A helical arginine of the bacterial protein TdcF is the most distinctive residue of the site considered here, because every CDR loop of the starting binder, a 120-residue nanobody, reaches it. All structures and outcomes below are computed with a structural model and, though plausible, have not been verified by experiment.

Target sequence: MSIKRYGTPTKPGALPFSKAAGADGWLFVSGQVPRDADGEIVTGNITVQARVTLENLKKVLESAGYSLEDVVRVNVFLDDPRDFAGFNKVYAQFFTAEHAPARVCVQAMMMSDLRVEVDCVAYKKD

Starting nanobody: QVQLQESGGGLVQAGGSLRLSCAASGSTSNIYEMGWYRQAPGKQRELVAAILSTGRTIYANSVKGRFTISRDNAANTVYLQMNSLKPEDTAVYYCNVIRLLSFYDSREYWGQGTQVTVSS

The predicted pose of the binder on its target:
């Protein structure tokens, strides 16, 4: 039984984390931030940043063969708790009530000047 | 029900200045964030600057040092002072307001836009 890793760093000096890692049907996705295809943080209000972040989360899941319906846990970190309502409006466009994962949402000072970071845990039986 | 009235756009020569204003009227309690976005032809709408009710400001890298955002909370009005204008700043500028009705309910409002044209 082995750990599968996705998006593992390949360059010398790169920080030692993967976009995702998993085993035995479980997948753990690294924190996603509102980066565009060029790797730049997309500036904007919570509507803009939440959409980019959740789209990035979906892309990592799909690259590993998972979908949003396989997600069992979501961790949400917001720079300002007043973005809670705006974040939830965007979040509801990605996660339905029928397949809603367990979730935590807290305020956190993130490592960069951004409003939101999201990670998740997914499960899919082989 | 928030109405946004934008003003201050127009034609200006490169190196010049403009000051945009956006006044919010109607149900204006608990305005959390006010800001300016812009959209050039063929490009996506992008943030220019935003200011929170706390006074914290956010700027796009392309405008830092040239543009200054401010707000008058009593008048529910946001201003964008645009100095050292470049042809690349040519766009329609849209006012954006986020109002918190409650912890669980926010509303986002957009103005109709004002054209800024910077000639070389």
């Amino acid at each position: 039984m082995s750990i599968k890793r996705y998006g593992t760093p390949t360059k010398p000096g790169a920080l030692p984390f993967s976009k995702a890692a998993g085993a035995d049907g479980w997948l753990f996705v690294s924190g996603q931030v509102p980066r565009d295809a060029d790797g730049e943080i997309v500036t904007g209000n919570i509507t803009v940043q939440a959409r980019v972040t959740l789209e990035n989360l979906k892309k990592v899941l799909e690259s590993a063969g998972y979908s949003l319906e396989d997600v069992v846990r979501v961790n949400v970190f917001l720079d300002d708790p007043r973005d809670f309502a705006g974040f939830n409006k965007v979040y509801a466009q990605f996660f339905t009530a029928e397949h809603a994962p367990a979730r935590v949402c807290v305020q956190a000072m993130m490592m960069s000047d951004l409003r939101v970071e999201v990670d998740c845990v997914a499960y899919k039986k082989d | 029900q928030v109405q946004l009235q934008e003003s201050g756009g127009g034609l200006v020569q490169a190196g010049g200045s403009l000051r945009l204003s956006c006044a919010a009227s109607g149900s204006t309690s608990n305005i959390y964030e006010m800001g300016w976005y812009r959209q050039a032809p063929g490009k996506q709408r992008e943030l220019v600057a935003a200011i929170l009710s706390t006074g914290r400001t956010i700027y796009a890298n392309s405008v830092k040092g040239r543009f200054t955002i401010s707000r008058d909370n009593a008048a529910n009005t946001v201003y964008l002072q645009m100095n050292s204008l470049k042809p690349e700043d040519t766009a329609v500028y849209y006012c954006n307001v986020i109002r918190l009705l409650s912890f669980y309910d926010s509303r986002e409002y957009w103005g109709q836009g004002t054209q800024v044209t910077v000639s070389s």

Numbering is sequential along each chain and follows no antibody scheme. The arginine is target R82, contacted by binder Y32, S53 and L100. Elsewhere, target N45 forms hydrogen bonds with binder Y37, N96 and E108, and target F84 lies against binder F103 and Y104. Each design makes substitutions in the incumbent, the best nanobody so far.

## Design 1: R56→Y + S106→T

In the starting nanobody, CDR2 residue R56 forms salt bridges with target D79 and D113, and the backbone of CDR3 residue S106 hydrogen-bonds to target K89. The double substitution is predicted to weaken binding greatly and is dropped. No reliable pose emerges. Losing a positive charge beside the aspartates is a plausible cost, but the two effects cannot be separated.

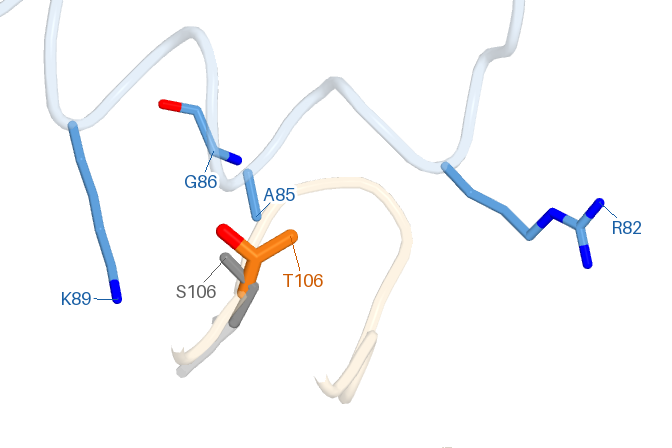
S106→T, laid onto the earlier design's pose near target R82, A85, G86 and K89, with the old side chain gray, the new one orange and target residues blue. These views use one predicted model apiece and draw its polar contacts as dashes; only those that persist from model to model count as bonds in the text.

## Design 2: Y32→N

Binder Y32, in CDR1, rests against target D80, R82 and D83 and hydrogen-bonds to D83. With asparagine there, the nanobody is predicted to bind much more weakly, and the incumbent stands. The model cannot place the variant with confidence. Asparagine is probably too short to replace either the ring's packing or its distal hydroxyl.

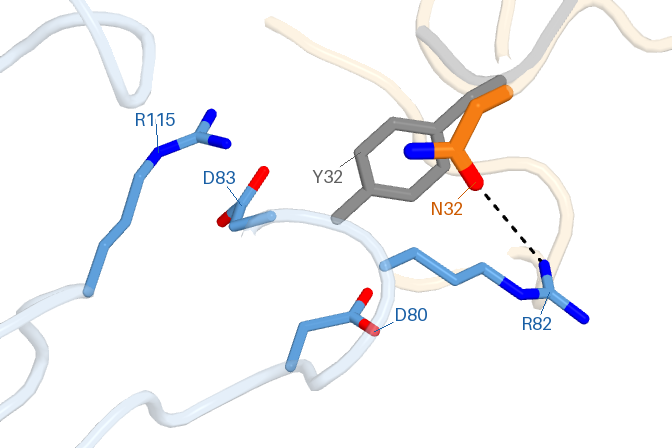
Y32→N with target D80, R82, D83 and R115.

## Design 3: S106→I

Isoleucine replaces the binder serine whose backbone bonds to target K89. The substitution is computed to be strongly unfavorable and is not kept. The binding geometry is uncertain, but a bulky, β-branched side chain may crowd the target helix or distort the loop that presents this bond.

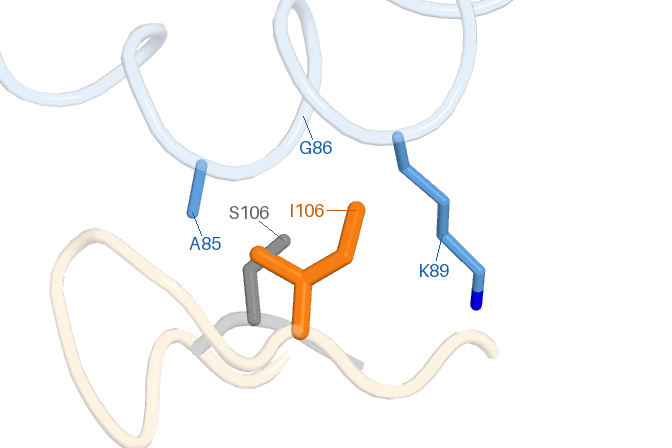
S106→I beside target A85, G86 and K89.

## Design 4: S106→G

Glycine removes the side chain at the same binder position, opposite target K89. This is predicted to weaken binding, so serine stays. No dependable pose is obtained. Glycine can still make backbone hydrogen bonds, so the cost may lie in added flexibility or the missing hydroxyl.

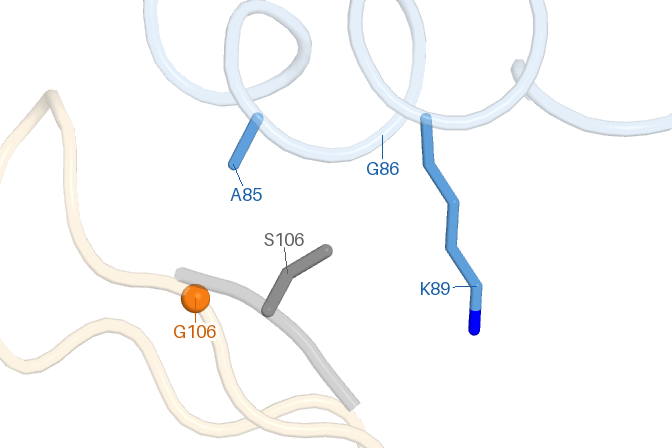
S106→G beside target A85, G86 and K89.

## Design 5: T28→V + T54→S

Binder T28, in CDR1, has no persistent target contact, and T54, in CDR2, only grazes target R82. Predicted binding is essentially unchanged, and neither substitution is carried forward. V28 likewise lacks a steady partner and S54 still brushes R82, which suggests that both positions are peripheral.

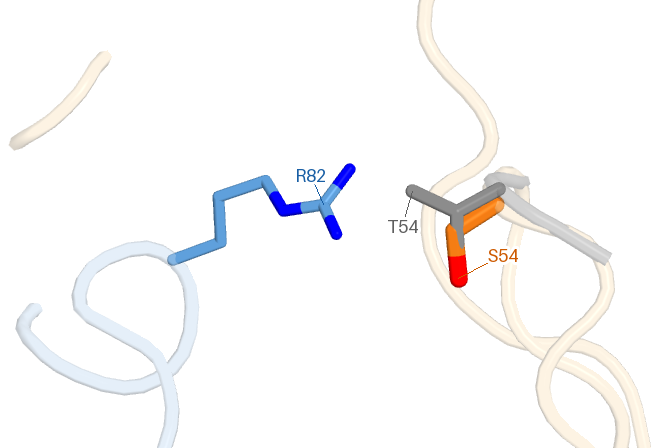
T54→S with target R82.

## Design 6: Y104→H

The ring of binder Y104, in CDR3, lies against target F84. The histidine variant is predicted to bind far more weakly and is set aside. Its placement on the target is unresolved. A smaller, more polar ring is probably a poor partner for the hydrophobic phenylalanine.

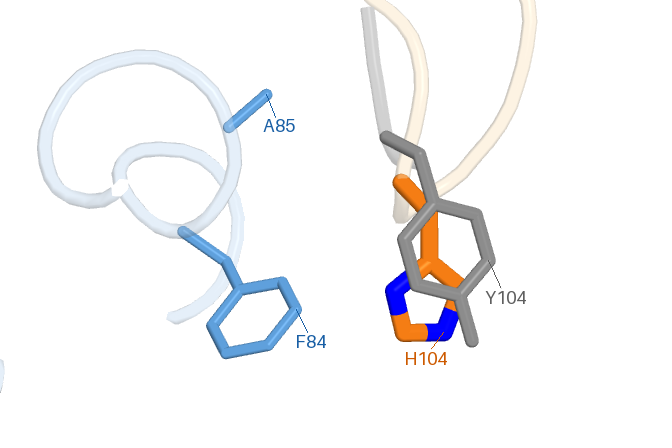
Y104→H with target F84 and A85.

## Design 7: S106→A

Alanine removes only the hydroxyl of binder S106, the backbone partner of target K89. The change is computed to be unfavorable, and the starting nanobody remains the incumbent. No trustworthy pose is available, but with glycine also disfavored, small size alone seems insufficient. The hydroxyl may help to hold the loop in shape.

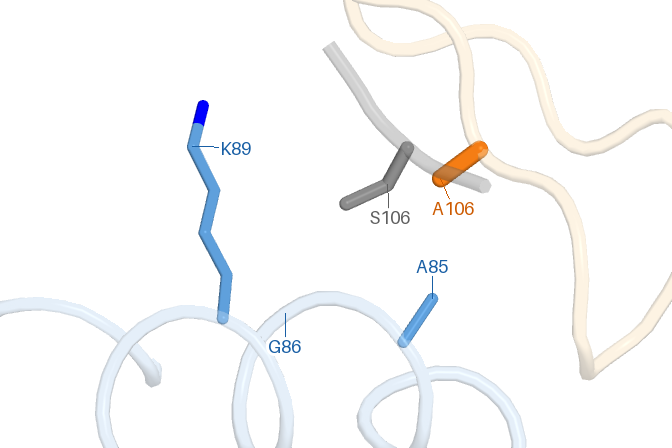
S106→A beside target A85, G86 and K89.

## Design 8: I98→T

Binder I98, in CDR3, sits against target N45. Threonine is predicted to strengthen binding, and this design becomes the incumbent. T98 makes only marginal contact with N45, so the contacts alone do not explain the gain. A smaller, polar side chain may better suit an amide surrounded by hydrogen-bonding partners, while retaining the β-branching of isoleucine.

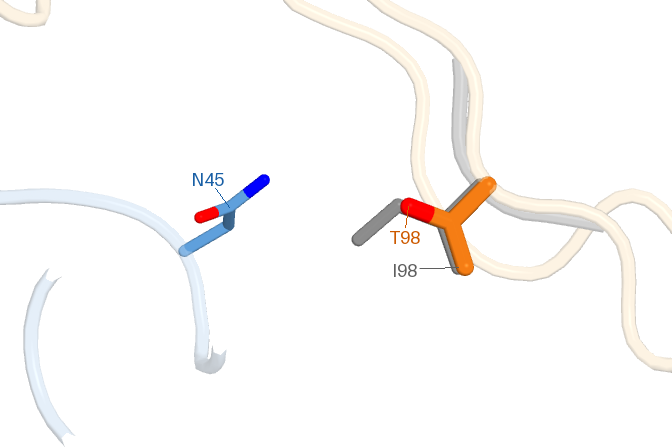
I98→T with target N45.

## Design 9: F103→L

Binder F103, in CDR3, packs against target F84. The leucine variant is predicted to bind more weakly than the new incumbent and is discarded. L103 only skims target P81, F84 and A85. Leucine is hydrophobic, but apparently cannot supply the broad contact of a flat ring.

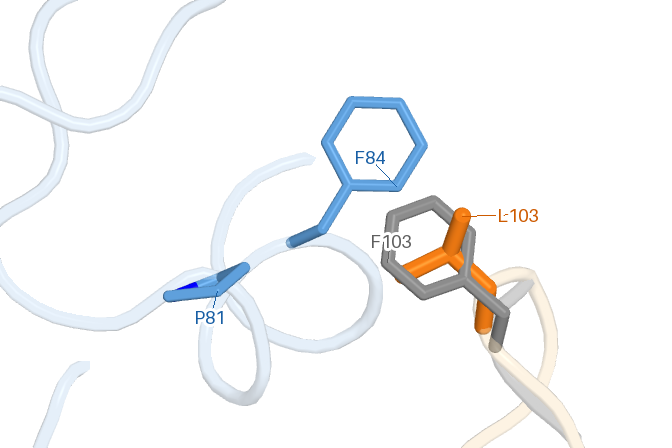
F103→L with target P81 and F84.

## Design 10: F103→Y

Tyrosine adds a hydroxyl to the same binder ring that meets target F84. The substitution is computed to be unfavorable, so phenylalanine is retained. Y103 still rests on F84, leaving no evident explanation in the contacts. One possibility is that the hydroxyl loses water without gaining a partner.

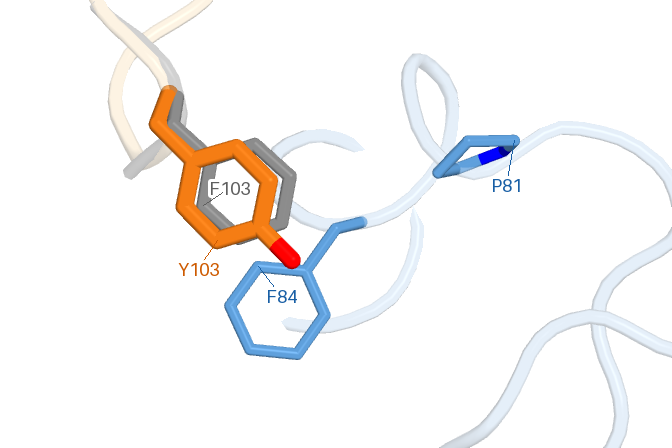
F103→Y with target P81 and F84.

## Design 11: T98→P

Proline replaces binder T98, which lightly touches target N45. This is predicted to weaken binding severely, and threonine stays. The model finds no convincing pose. Because the original contact is so slight, the likelier cause is in the backbone, where proline removes an amide hydrogen and restricts conformation near the base of CDR3.

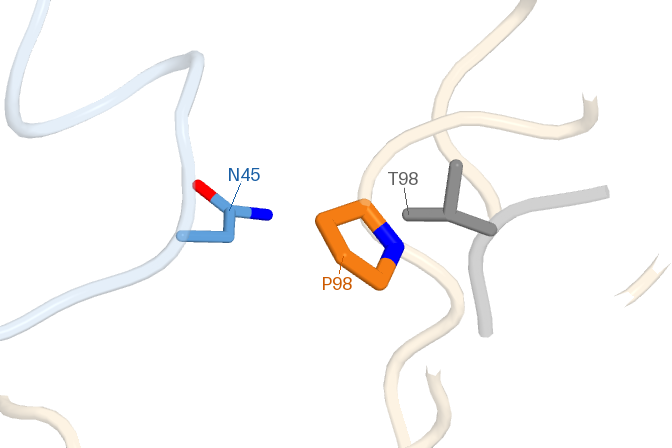
T98→P, laid onto the earlier design's pose, with target N45.

## Design 12: N96→P + L100→M

In CDR3, N96 hydrogen-bonds to target N45 and L100 leans on target R82. Together the substitutions are computed to be highly unfavorable, and both are dropped. The complex is not reliably modelled. Proline would remove the side-chain hydrogen bond and could disturb the loop's base, although a cost from the more flexible methionine cannot be excluded.

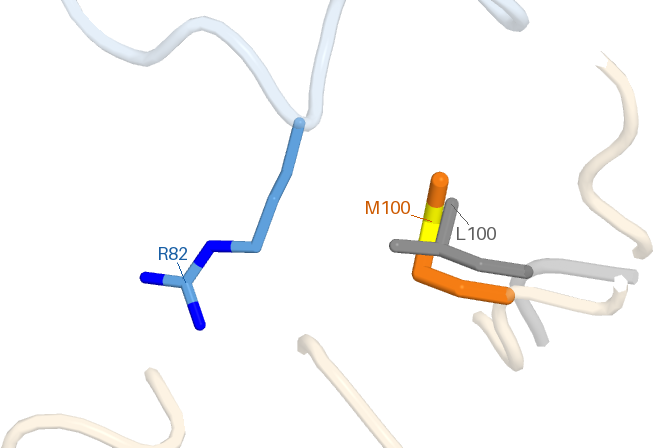
L100→M with target R82.

## Design 13: S106→L

Leucine takes the place of binder S106, whose backbone engages target K89. The design is predicted to bind much more weakly and is not adopted. Its pose is uncertain. Leucine lacks β-branching yet fares poorly like isoleucine, so hydrophobic bulk is the more likely shared problem.

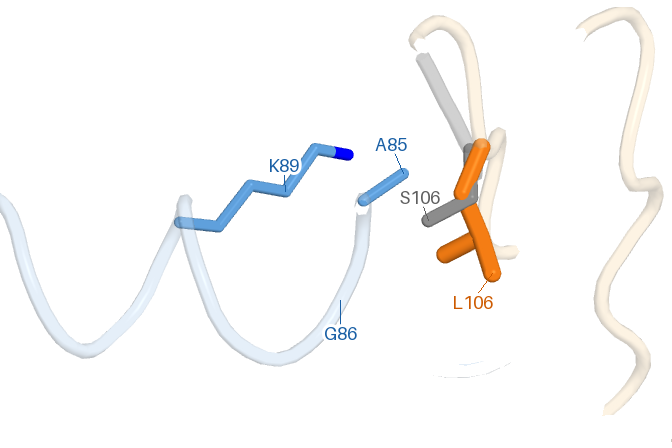
S106→L beside target A85, G86 and K89.

## Design 14: T54→V

Valine exchanges a hydroxyl for a methyl group at binder T54, on the fringe of target R82. The exchange is predicted to weaken binding, leaving the incumbent in place. V54 keeps the same faint contact, which does not account for the loss. Since serine appears tolerated in design 5, the hydroxyl may matter for solvation or CDR2 shape.

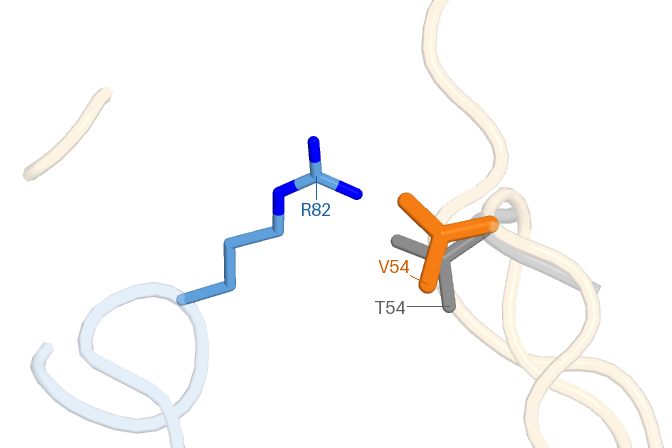
T54→V with target R82.

## Design 15: Y32→K + E33→M

Binder Y32 covers target D80, R82 and D83, while its CDR1 neighbor E33 forms a salt bridge with target R115 and lies near the like-charged D83. The pair of substitutions is computed to be very unfavorable and is rejected. No well-defined pose results. Any relief of repulsion, or attraction between lysine and the aspartates, is presumably outweighed by losing the ring, the salt bridge or both.

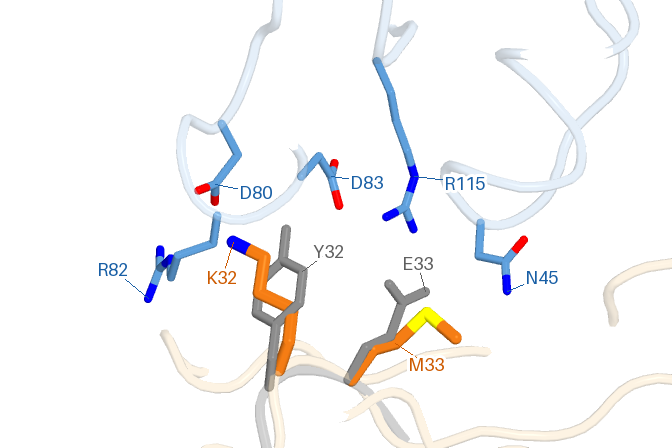
Y32→K + E33→M, laid onto the earlier design's pose, with target N45, D80, R82, D83 and R115.

## Design 16: Y32→N

Asparagine again replaces the tyrosine that contacts target D80, R82 and D83, now in a binder carrying T98. As before, the variant is predicted to bind far more weakly, and Y32 is kept. The pose is again indeterminate, suggesting that the gain at position 98 cannot offset the missing tyrosine.

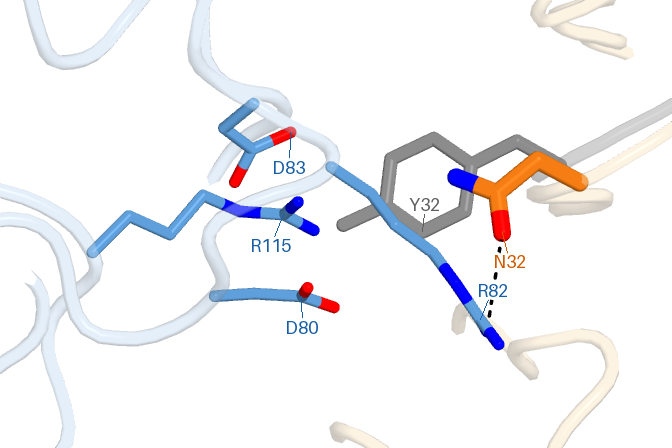
Y32→N with target D80, R82, D83 and R115.

## Design 17: I58→W

Binder I58, in CDR2, scarcely reaches target R115. With tryptophan the nanobody is predicted to bind more tightly, and it becomes the incumbent. W58 packs against R115 and hydrogen-bonds to target D113. The indole probably suits this loop because it offers both a broad face for the arginine and an NH donor for the aspartate.

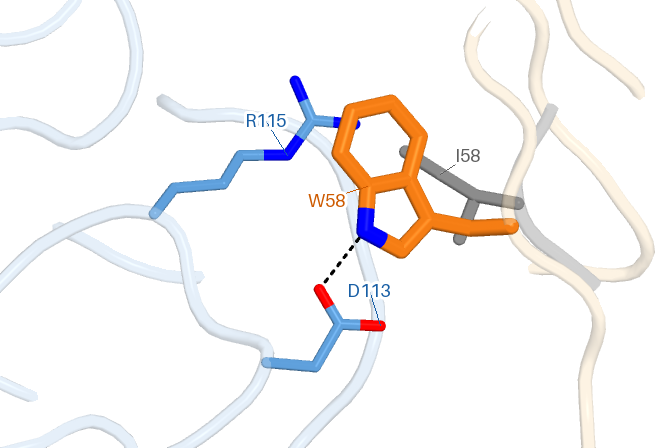
I58→W with target D113 and R115.

## Design 18: S53→D + R99→Q

Binder S53, in CDR2, hydrogen-bonds to target R82, whereas R99, in CDR3, has no lasting target contact. The combination is predicted to strengthen binding, and both substitutions are kept. D53 forms a salt bridge with R82, Q99 still has no stable partner on the target, and binder Y32 gains a hydrogen bond to target D80. The new charge pair is a plausible cause, but neither substitution is tested alone.

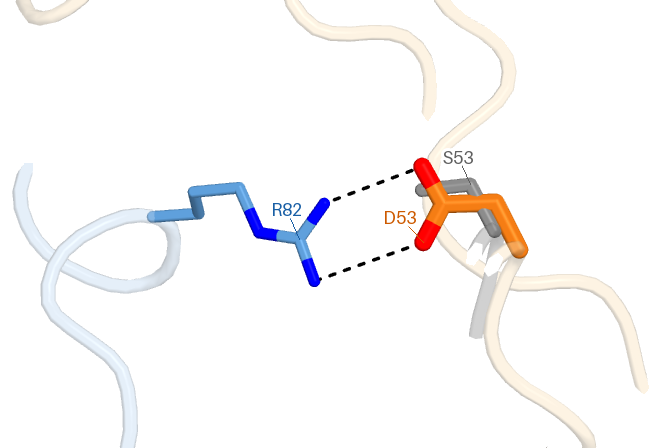
S53→D with target R82.

## The resulting nanobody and its interface

Design 18 is the best overall. It carries S53→D + I58→W + I98→T + R99→Q, has a confidently modelled interface, and is predicted to bind much more tightly than the starting nanobody.

Final sequence: QVQLQESGGGLVQAGGSLRLSCAASGSTSNIYEMGWYRQAPGKQRELVAAILDTGRTWYANSVKGRFTISRDNAANTVYLQMNSLKPEDTAVYYCNVTQLLSFYDSREYWGQGTQVTVSS

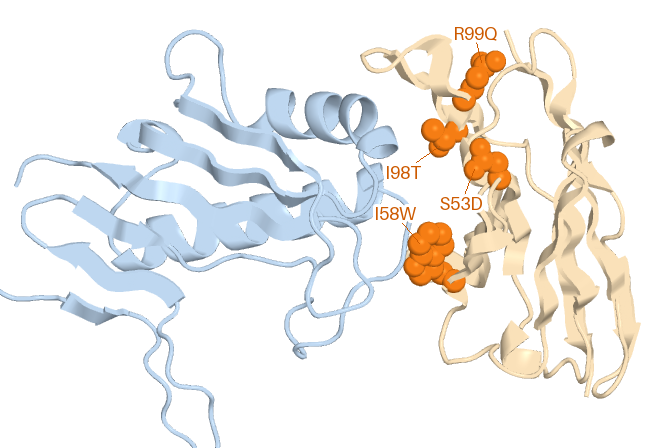
The whole final complex, with the target pale blue, the binder pale orange and the side chains that differ from the start as orange spheres.

The predictions favor aromatic side chains against the target's helical surface: tyrosine at binder position 32 for target D80, R82 and D83, phenylalanine at 103 for target P81 and F84, and tyrosine at 104 for F84. Around these, the favored design matches charges. Binder D53 pairs with target R82, which binder L100 also contacts; binder R56 pairs with target D79 and D113; and binder E33 pairs with target R115. These charged positions are changed only in double substitutions, so their individual weights are uncertain. Tryptophan at binder position 58 is favorable on its own, adding packing and a hydrogen bond at target R115 and D113.

Target N45 appears to prefer polar surroundings, with hydrogen bonds from binder N96 and E108, binder Y37 bonded to its backbone, and threonine nearby at 98. Binder E108 also bonds to target T47, and framework L47 rests on target T43 and G44, although binder positions 37, 47 and 108 are never varied.

Within the binder, the predictions also favor serine at 106, opposite target K89, and a small hydroxyl-bearing residue at 54. They argue against hydrophobic bulk at 106, proline near the base of CDR3, a hydroxyl on the ring at 103, and smaller replacements for the aromatic residues at 32, 103 and 104.